Scientist: The surface our nanobody covers on bacteriohemerythrin, from Geobacteraceae, is mostly helical, with an adjoining loop, and it mixes charged and hydrophobic side chains.

The target sequence is: MPLFVWKKDYSVGVDLLDDHHKNLFRILNVLYENTMQPRVVDEVLPIIAELREYTRYHFAAEELHMQDKGFPEITDHIVKHRNFTHQIEELQSQHRNDDLEDTRKLIVVLGNWLLNHVLVEDRKYSEWHKGDGI

The starting binder is: QVQLVESGGGLVRPGGSLRLSCAASGSISFLNVMGWYRQAPGKQRELVARIYFFSTKKYADSVKGRFTISRDNAKNAVYLQMNSLKPEDTAVYYCNAYNLFGNYDDYWGQGTQVTVSS

Predicted structure:
Amino acid sequence: MPLFVWKKDYSVGVDLLDDHHKNLFRILNVLYENTMQPRVVDEVLPIIAELREYTRYHFAAEELHMQDKGFPEITDHIVKHRNFTHQIEELQSQHRNDDLEDTRKLIVVLGNWLLNHVLVEDRKYSEWHKGDGI
Amino acid sequence: QVQLVESGGGLVRPGGSLRLSCAASGSISFLNVMGWYRQAPGKQRELVARIYFFSTKKYADSVKGRFTISRDNAKNAVYLQMNSLKPEDTAVYYCNAYNLFGNYDDYWGQGTQVTVSS
Repeated sequence: MPLFVWKKDYSVGVDLLDDHHKNLFRILNVLYENTMQPRVVDEVLPIIAELREYTRYHFAAEELHMQDKGFPEITDHIVKHRNFTHQIEELQSQHRNDDLEDTRKLIVVLGNWLLNHVLVEDRKYSEWHKGDGI
Repeated sequence: QVQLVESGGGLVRPGGSLRLSCAASGSISFLNVMGWYRQAPGKQRELVARIYFFSTKKYADSVKGRFTISRDNAKNAVYLQMNSLKPEDTAVYYCNAYNLFGNYDDYWGQGTQVTVSS
């Protein structure tokens, strides 16, 4: 299973948002590790809840950034954020069903989705400038 | 190096309330977990409550509905509101913190005495 590792080409040019993206990948890595080699205390459900809350925190900061720039596609971007949040709730449901293999598969899916979102969708606002091709 | 300092312990009558505080000094990592353990004389140290960075909480069954854990992330501080105190809550209460990442070392406070007595 791939380890999610931050690379410089994932940057959106905003230090705060880049730090949030790094931390989201760190949470996913910790969650994956806990499904592979559980510690003495089962922390998987609490870590899924932390992923959900950090994602909401990050999306709020990102949406504010897009609003402050006047980014015209913000509504479409917010829809993608809602879809990701829904998938985290599905991950929580899968773990409650005590199916660790499916839980691990969903963590990988979420991580790949997040990477693609950063590389494709977030670049739309990071490379957009008011008056440049609207 | 992280140092944890507890305060707010004391002597209280059954049914009373206390609020414990703990602040971390030094550098503590993002996405830390803070909590409270207690140890009564002759007993093993036991979890009382734990709070994750974004306020996910866990409680020991014996304190659910009576104790409330909270945190202030700007201050790296954790609080335990203890209501409806019972004699069996008498213990030394220890603040604990650890990171979800890295070497998994726990940090511990020196403890604060809580005594519930008529």

Colleague: The structures are modelled, so every effect on binding is a prediction, not a measurement. Numbering runs sequentially along each chain, without an antibody scheme. Each mutant is compared with the incumbent, the best design so far.

Scientist: What happens with binder Lys57 to Pro, in CDR2?

Colleague: It is predicted to be strongly deleterious. Lys57 has no steady target contact, yet the mutant cannot be placed on the target with confidence. Proline restricts the backbone and removes an amide hydrogen, so it may distort the neighbouring binding loop.

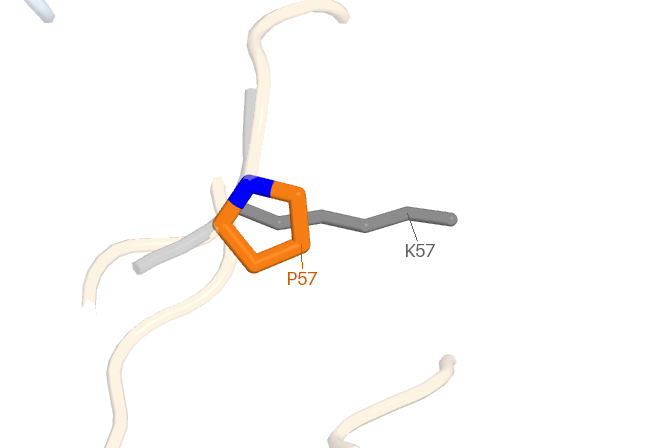
Binder Lys57 to Pro, with the old side chain gray and the new one orange; target residues, blue in close-ups, are too distant to appear here. Here and below, any dashes link polar atoms that lie close in one sampled model; the text goes by what most predictions agree on, which may be fewer bonds.

Scientist: And Tyr52 to Phe in CDR2, together with Phe101 to Pro in CDR3?

Colleague: The modelled interaction gets much weaker, with no reliable pose. In the incumbent, Tyr52 hydrogen-bonds to target Glu43 and rests against Pro46 and Glu50, while Phe101 covers target Arg26, Ile27 and Val30. Losing the hydroxyl or replacing the ring with proline could each matter; the pair cannot tell us which.

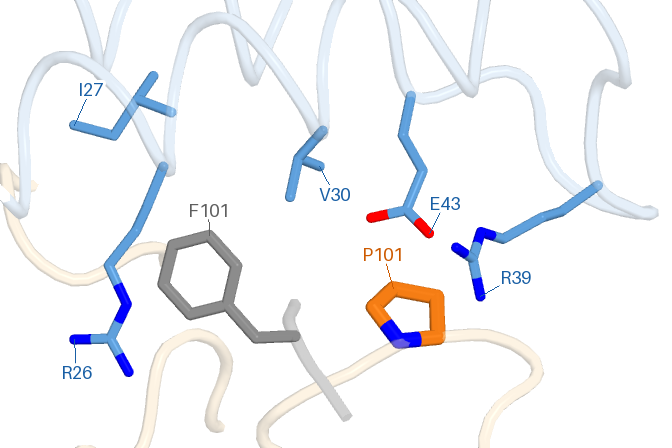
Phe101 to Pro, superposed, with target Arg26, Ile27, Val30, Arg39 and Glu43.

Scientist: What about Phe30 to Pro in CDR1, with Phe101 to Gln?

Colleague: Together they are predicted to be strongly beneficial, and this mutant becomes the incumbent. Pro30 gives up the old ring's contacts with target Asn23 and Tyr54, and Gln101 keeps only target Val30.

Elsewhere, binder Arg50 gains a salt bridge to target Glu43, Phe53 meets target Ile27, and Leu31 shifts from Ile27 to Arg26. Binder Phe54 and Thr56 stop packing against target Glu50 and Pro46, respectively. Removing two bulky rings may let the binder settle differently, but neither substitution can be credited alone.

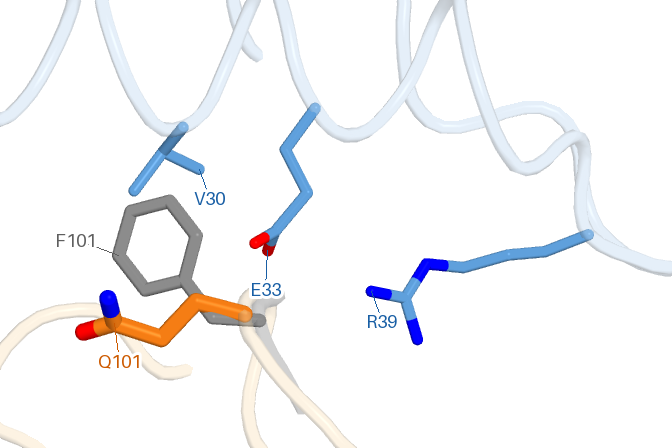
Phe101 to Gln, superposed, with target Val30, Glu33 and Arg39.

Scientist: How does binder Phe54 to Val, in CDR2, fare?

Colleague: It is predicted to be deleterious. Phe54 lies against target Glu53, Tyr54 and Tyr57. Valine keeps the backbone hydrogen bond to target Glu50 and adds packing there, but no longer reaches Tyr57. A broad aromatic ring probably suits the two tyrosines better.

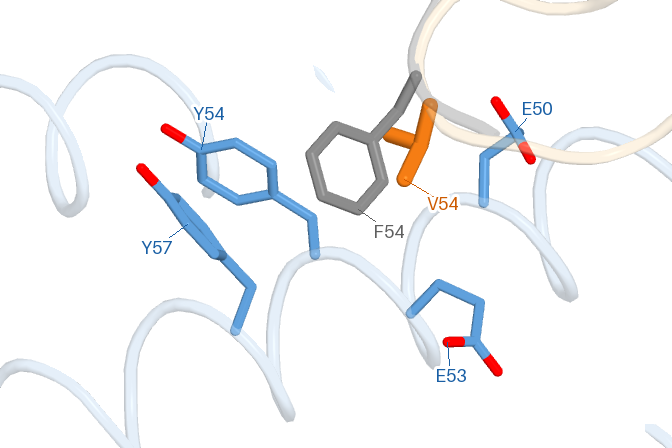
Phe54 to Val, with target Glu50, Glu53, Tyr54 and Tyr57.

Scientist: And the nearby Thr56 to Ser?

Colleague: The modelled interaction gets weaker. Both residues pack against target Glu50 and hydrogen-bond to it through backbone and side chain, so the contacts don't explain the loss. Threonine's methyl group might help hold the loop in shape.

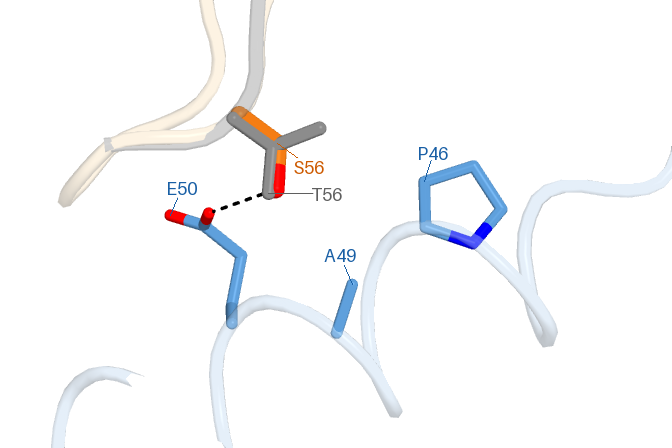
Thr56 to Ser, with target Pro46, Ala49 and Glu50.

Scientist: What does Gly102 to Ser do in CDR3?

Colleague: The prediction is neutral, so the incumbent stays. Glycine only grazes target Glu33, whereas serine makes a backbone hydrogen bond to it. Binder Leu31, Tyr98 and Leu100 gain packing on target Ile27, Arg39 and Val30, respectively, but binder Arg50 loses its salt bridge to Glu43. These changes may cancel.

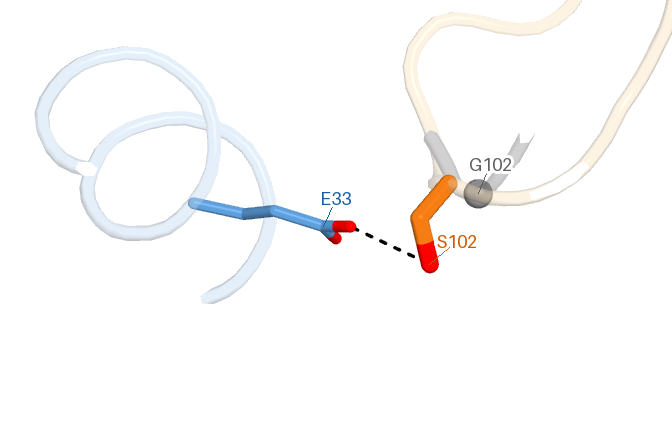
Gly102 to Ser, with target Glu33.

Scientist: Suppose we combine Ser55 to Thr in CDR2 with Leu100 to Met in CDR3?

Colleague: That pair is predicted to be strongly deleterious. Thr55 retains serine's backbone hydrogen bond to target Glu50. Met100 retains leucine's backbone bond to target Asn34 and its contact with Ile47, but exchanges Glu43 for Val30. That shift could be costly, though the threonine may also contribute.

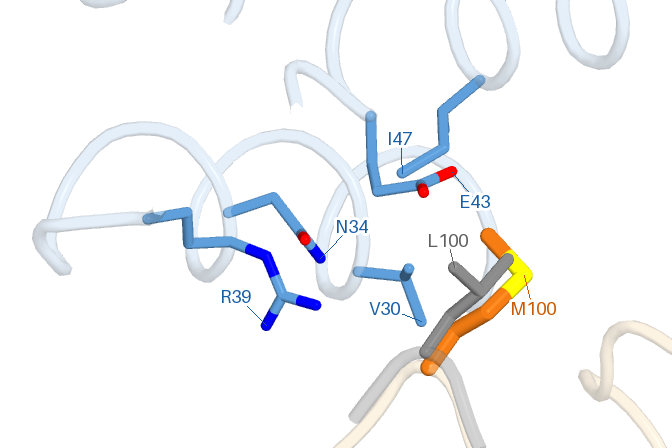
Leu100 to Met, with target Val30, Asn34, Arg39, Glu43 and Ile47.

Scientist: What about Leu100 to Ile alone?

Colleague: The modelled interaction becomes much weaker. Like methionine, isoleucine keeps target Asn34 and Ile47 while trading Glu43 for Val30. It has the same atoms as leucine but branches closer to the backbone, which suggests that shape matters here beyond hydrophobicity.

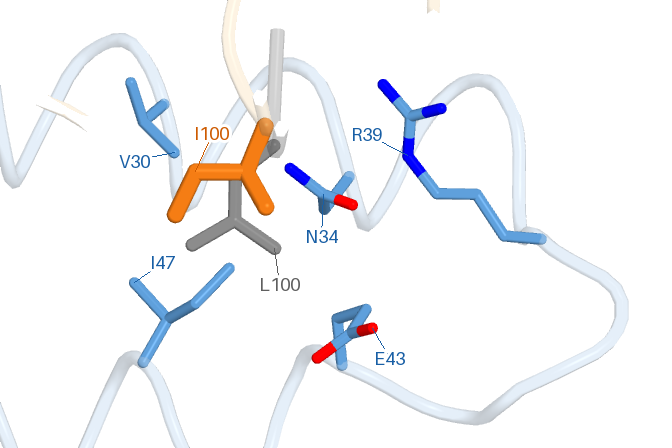
Leu100 to Ile, with target Val30, Asn34, Arg39, Glu43 and Ile47.

Scientist: And Tyr52 to Phe by itself?

Colleague: On this incumbent, it is predicted to be deleterious. The ring still sits against target Glu43, Pro46 and Glu50, but the hydrogen bond to Glu43 disappears with the hydroxyl. That bond is the likely difference, since a carboxylate at an interface benefits from a polar partner.

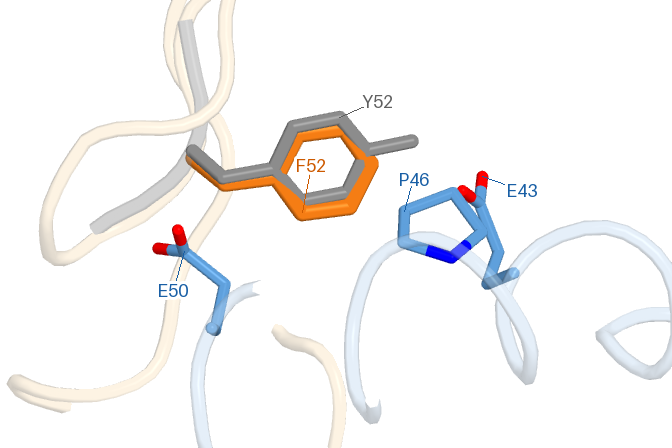
Tyr52 to Phe, with target Glu43, Pro46 and Glu50.

Scientist: How about binder Phe54 to Ile?

Colleague: Expect a much weaker modelled interaction. Isoleucine holds the backbone bond to target Glu50 and packs against Glu50 and Tyr54, but loses both Glu53 and Tyr57. Although larger than valine, it apparently cannot replace the flat ring either.

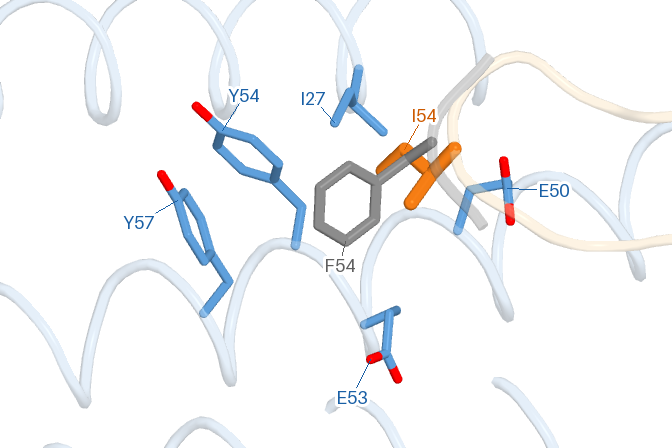
Phe54 to Ile, with target Ile27, Glu50, Glu53, Tyr54 and Tyr57.

Scientist: What comes of Gln101 to Arg?

Colleague: It is predicted to be neutral, and we keep glutamine. Both side chains lean on target Val30, and arginine gains no salt bridge. The aliphatic stretch they share may be all this contact needs.

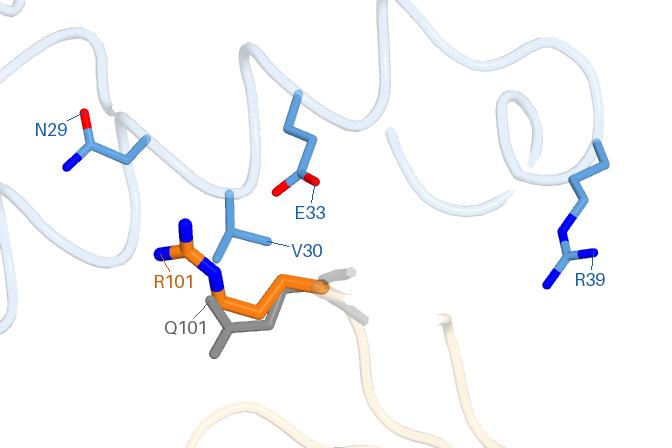
Gln101 to Arg, with target Asn29, Val30, Glu33 and Arg39.

Scientist: And binder Phe54 to Leu?

Colleague: The predicted effect is strongly deleterious. Leucine makes the same contacts as isoleucine, missing target Glu53 and Tyr57. Binder Thr56 regains target Pro46, apparently without compensating. Moving the branch point doesn't seem to make up for the missing ring.

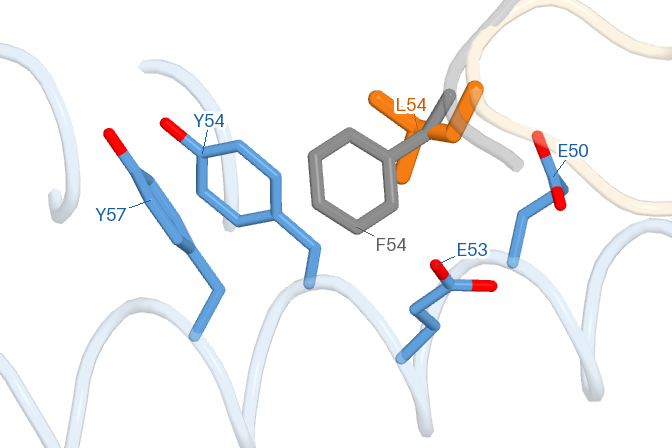
Phe54 to Leu, with target Glu50, Glu53, Tyr54 and Tyr57.

Scientist: What does Leu31 to Pro do in CDR1?

Colleague: It greatly weakens the modelled interaction. Proline still touches target Arg26 and Val30, but CDR2 sits differently. Binder Phe53 loses its packing on target Ile27 and Glu50, while binder Phe54 leaves Glu53 for Asn23, Ile27 and Glu50. Leu31 may therefore help position those aromatic neighbours.

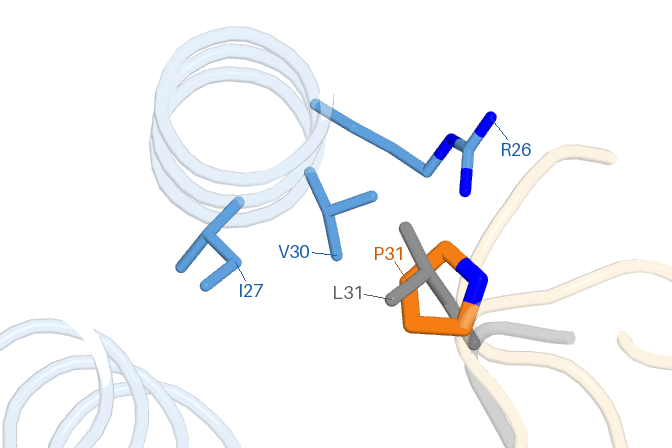
Leu31 to Pro, with target Arg26, Ile27 and Val30.

Scientist: How does Tyr98 to Arg fare, in CDR3?

Colleague: It is predicted to be beneficial, giving a new incumbent. Tyrosine packs against target Glu43 and hydrogen-bonds to it; arginine forms a salt bridge instead. A positive charge plausibly complements this carboxylate better than a neutral hydroxyl does.

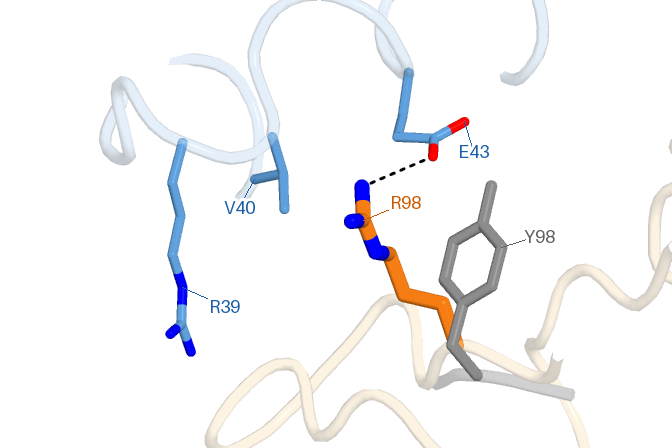
Tyr98 to Arg, with target Arg39, Val40 and Glu43.

Scientist: From there, what about Arg98 to Met?

Colleague: The modelled interaction weakens. Methionine is long but uncharged, and only brushes target Glu43. Binder Tyr52 also loses its packing on Glu43, and binder Tyr104 leaves target Gln37 and Val40 for Asn34. A new backbone bond from binder Gly102 to target Glu33 seems insufficient to replace the salt bridge.

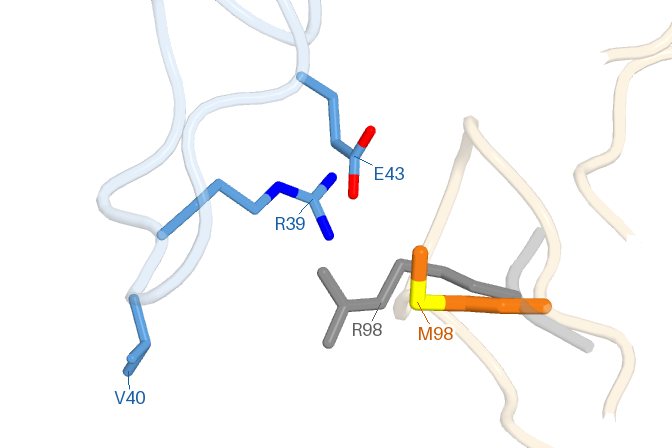
Arg98 to Met, with target Arg39, Val40 and Glu43.

Scientist: And Arg98 to Gly?

Colleague: That is predicted to be strongly deleterious. Glycine has no lasting target contact, and binder Tyr104 again loses target Gln37 and Val40, although Thr56 picks up Pro46. Beyond removing the charge, glycine may leave a gap and loosen CDR3.

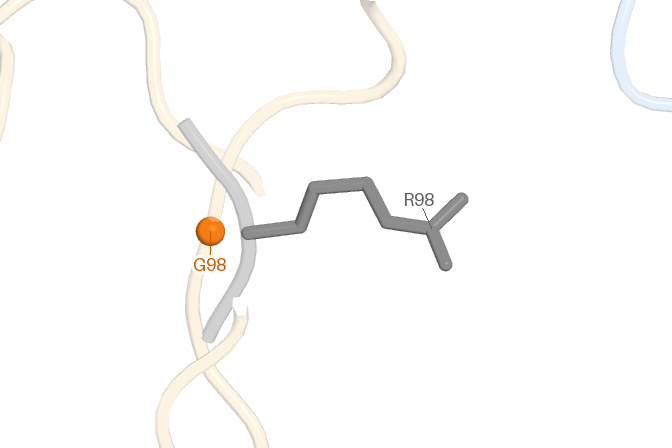
Arg98 to Gly, superposed, with no target residue close enough to be drawn.

Scientist: What happens with binder Phe54 to Asp?

Colleague: The modelled interaction is far weaker, and no dependable pose emerges. Aspartate removes the ring that lies against the target's tyrosines and would put a negative charge near target Glu50 and Glu53. Repulsion and lost packing are both plausible causes.

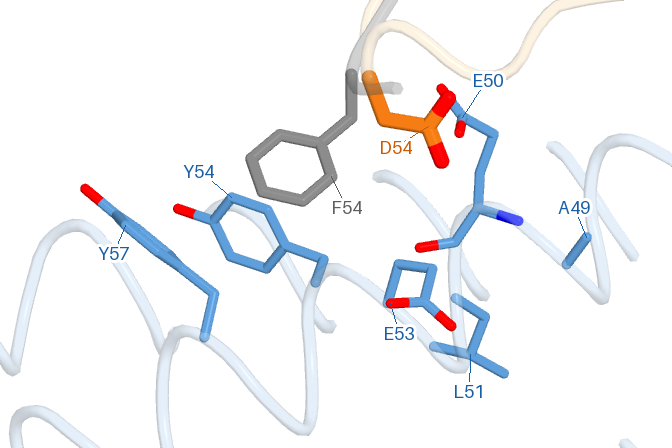
Phe54 to Asp, superposed, with target Ala49, Glu50, Leu51, Glu53, Tyr54 and Tyr57.

Scientist: Which design comes out best overall?

Colleague: The one carrying Phe30 to Pro, Phe101 to Gln and Tyr98 to Arg. It is predicted to bind much better than the starting design, and its interface is modelled with confidence.

Its sequence is: QVQLVESGGGLVRPGGSLRLSCAASGSISPLNVMGWYRQAPGKQRELVARIYFFSTKKYADSVKGRFTISRDNAKNAVYLQMNSLKPEDTAVYYCNARNLQGNYDDYWGQGTQVTVSS

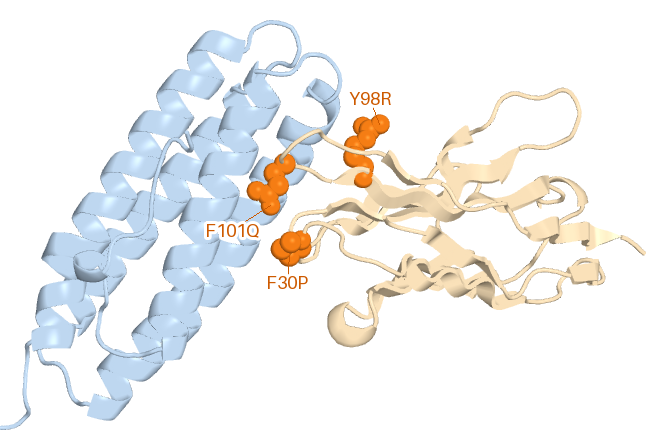
The final complex, with the target pale blue, the binder pale orange and the side chains that differ from the start as orange spheres.

Scientist: So what does this target want from a binder?

Colleague: The predictions favor positive and hydrogen-bonding partners around target Glu43: binder Arg50 and Arg98 supply salt bridges, and Tyr52 supplies a hydroxyl. Target Glu50 takes backbone hydrogen bonds from binder residues 53 to 56, plus side-chain bonds from Ser55 and Thr56, with threonine preferred to serine at 56.

They also favor particular shapes: phenylalanine at binder position 54 against target Tyr54 and Tyr57, leucine at 100 against Glu43 and Ile47, and leucine at 31 against Arg26 and Val30. Binder Asn103 and Tyr104 hold the target loop around Arg39. Pro30 with Gln101 is favored over the two phenylalanines, and arginine serves about equally at 101.

The models argue against aliphatic or acidic replacements at binder position 54, isoleucine at 100, proline at 31 or 57, and removing the hydroxyl at 52 or the charge at 98.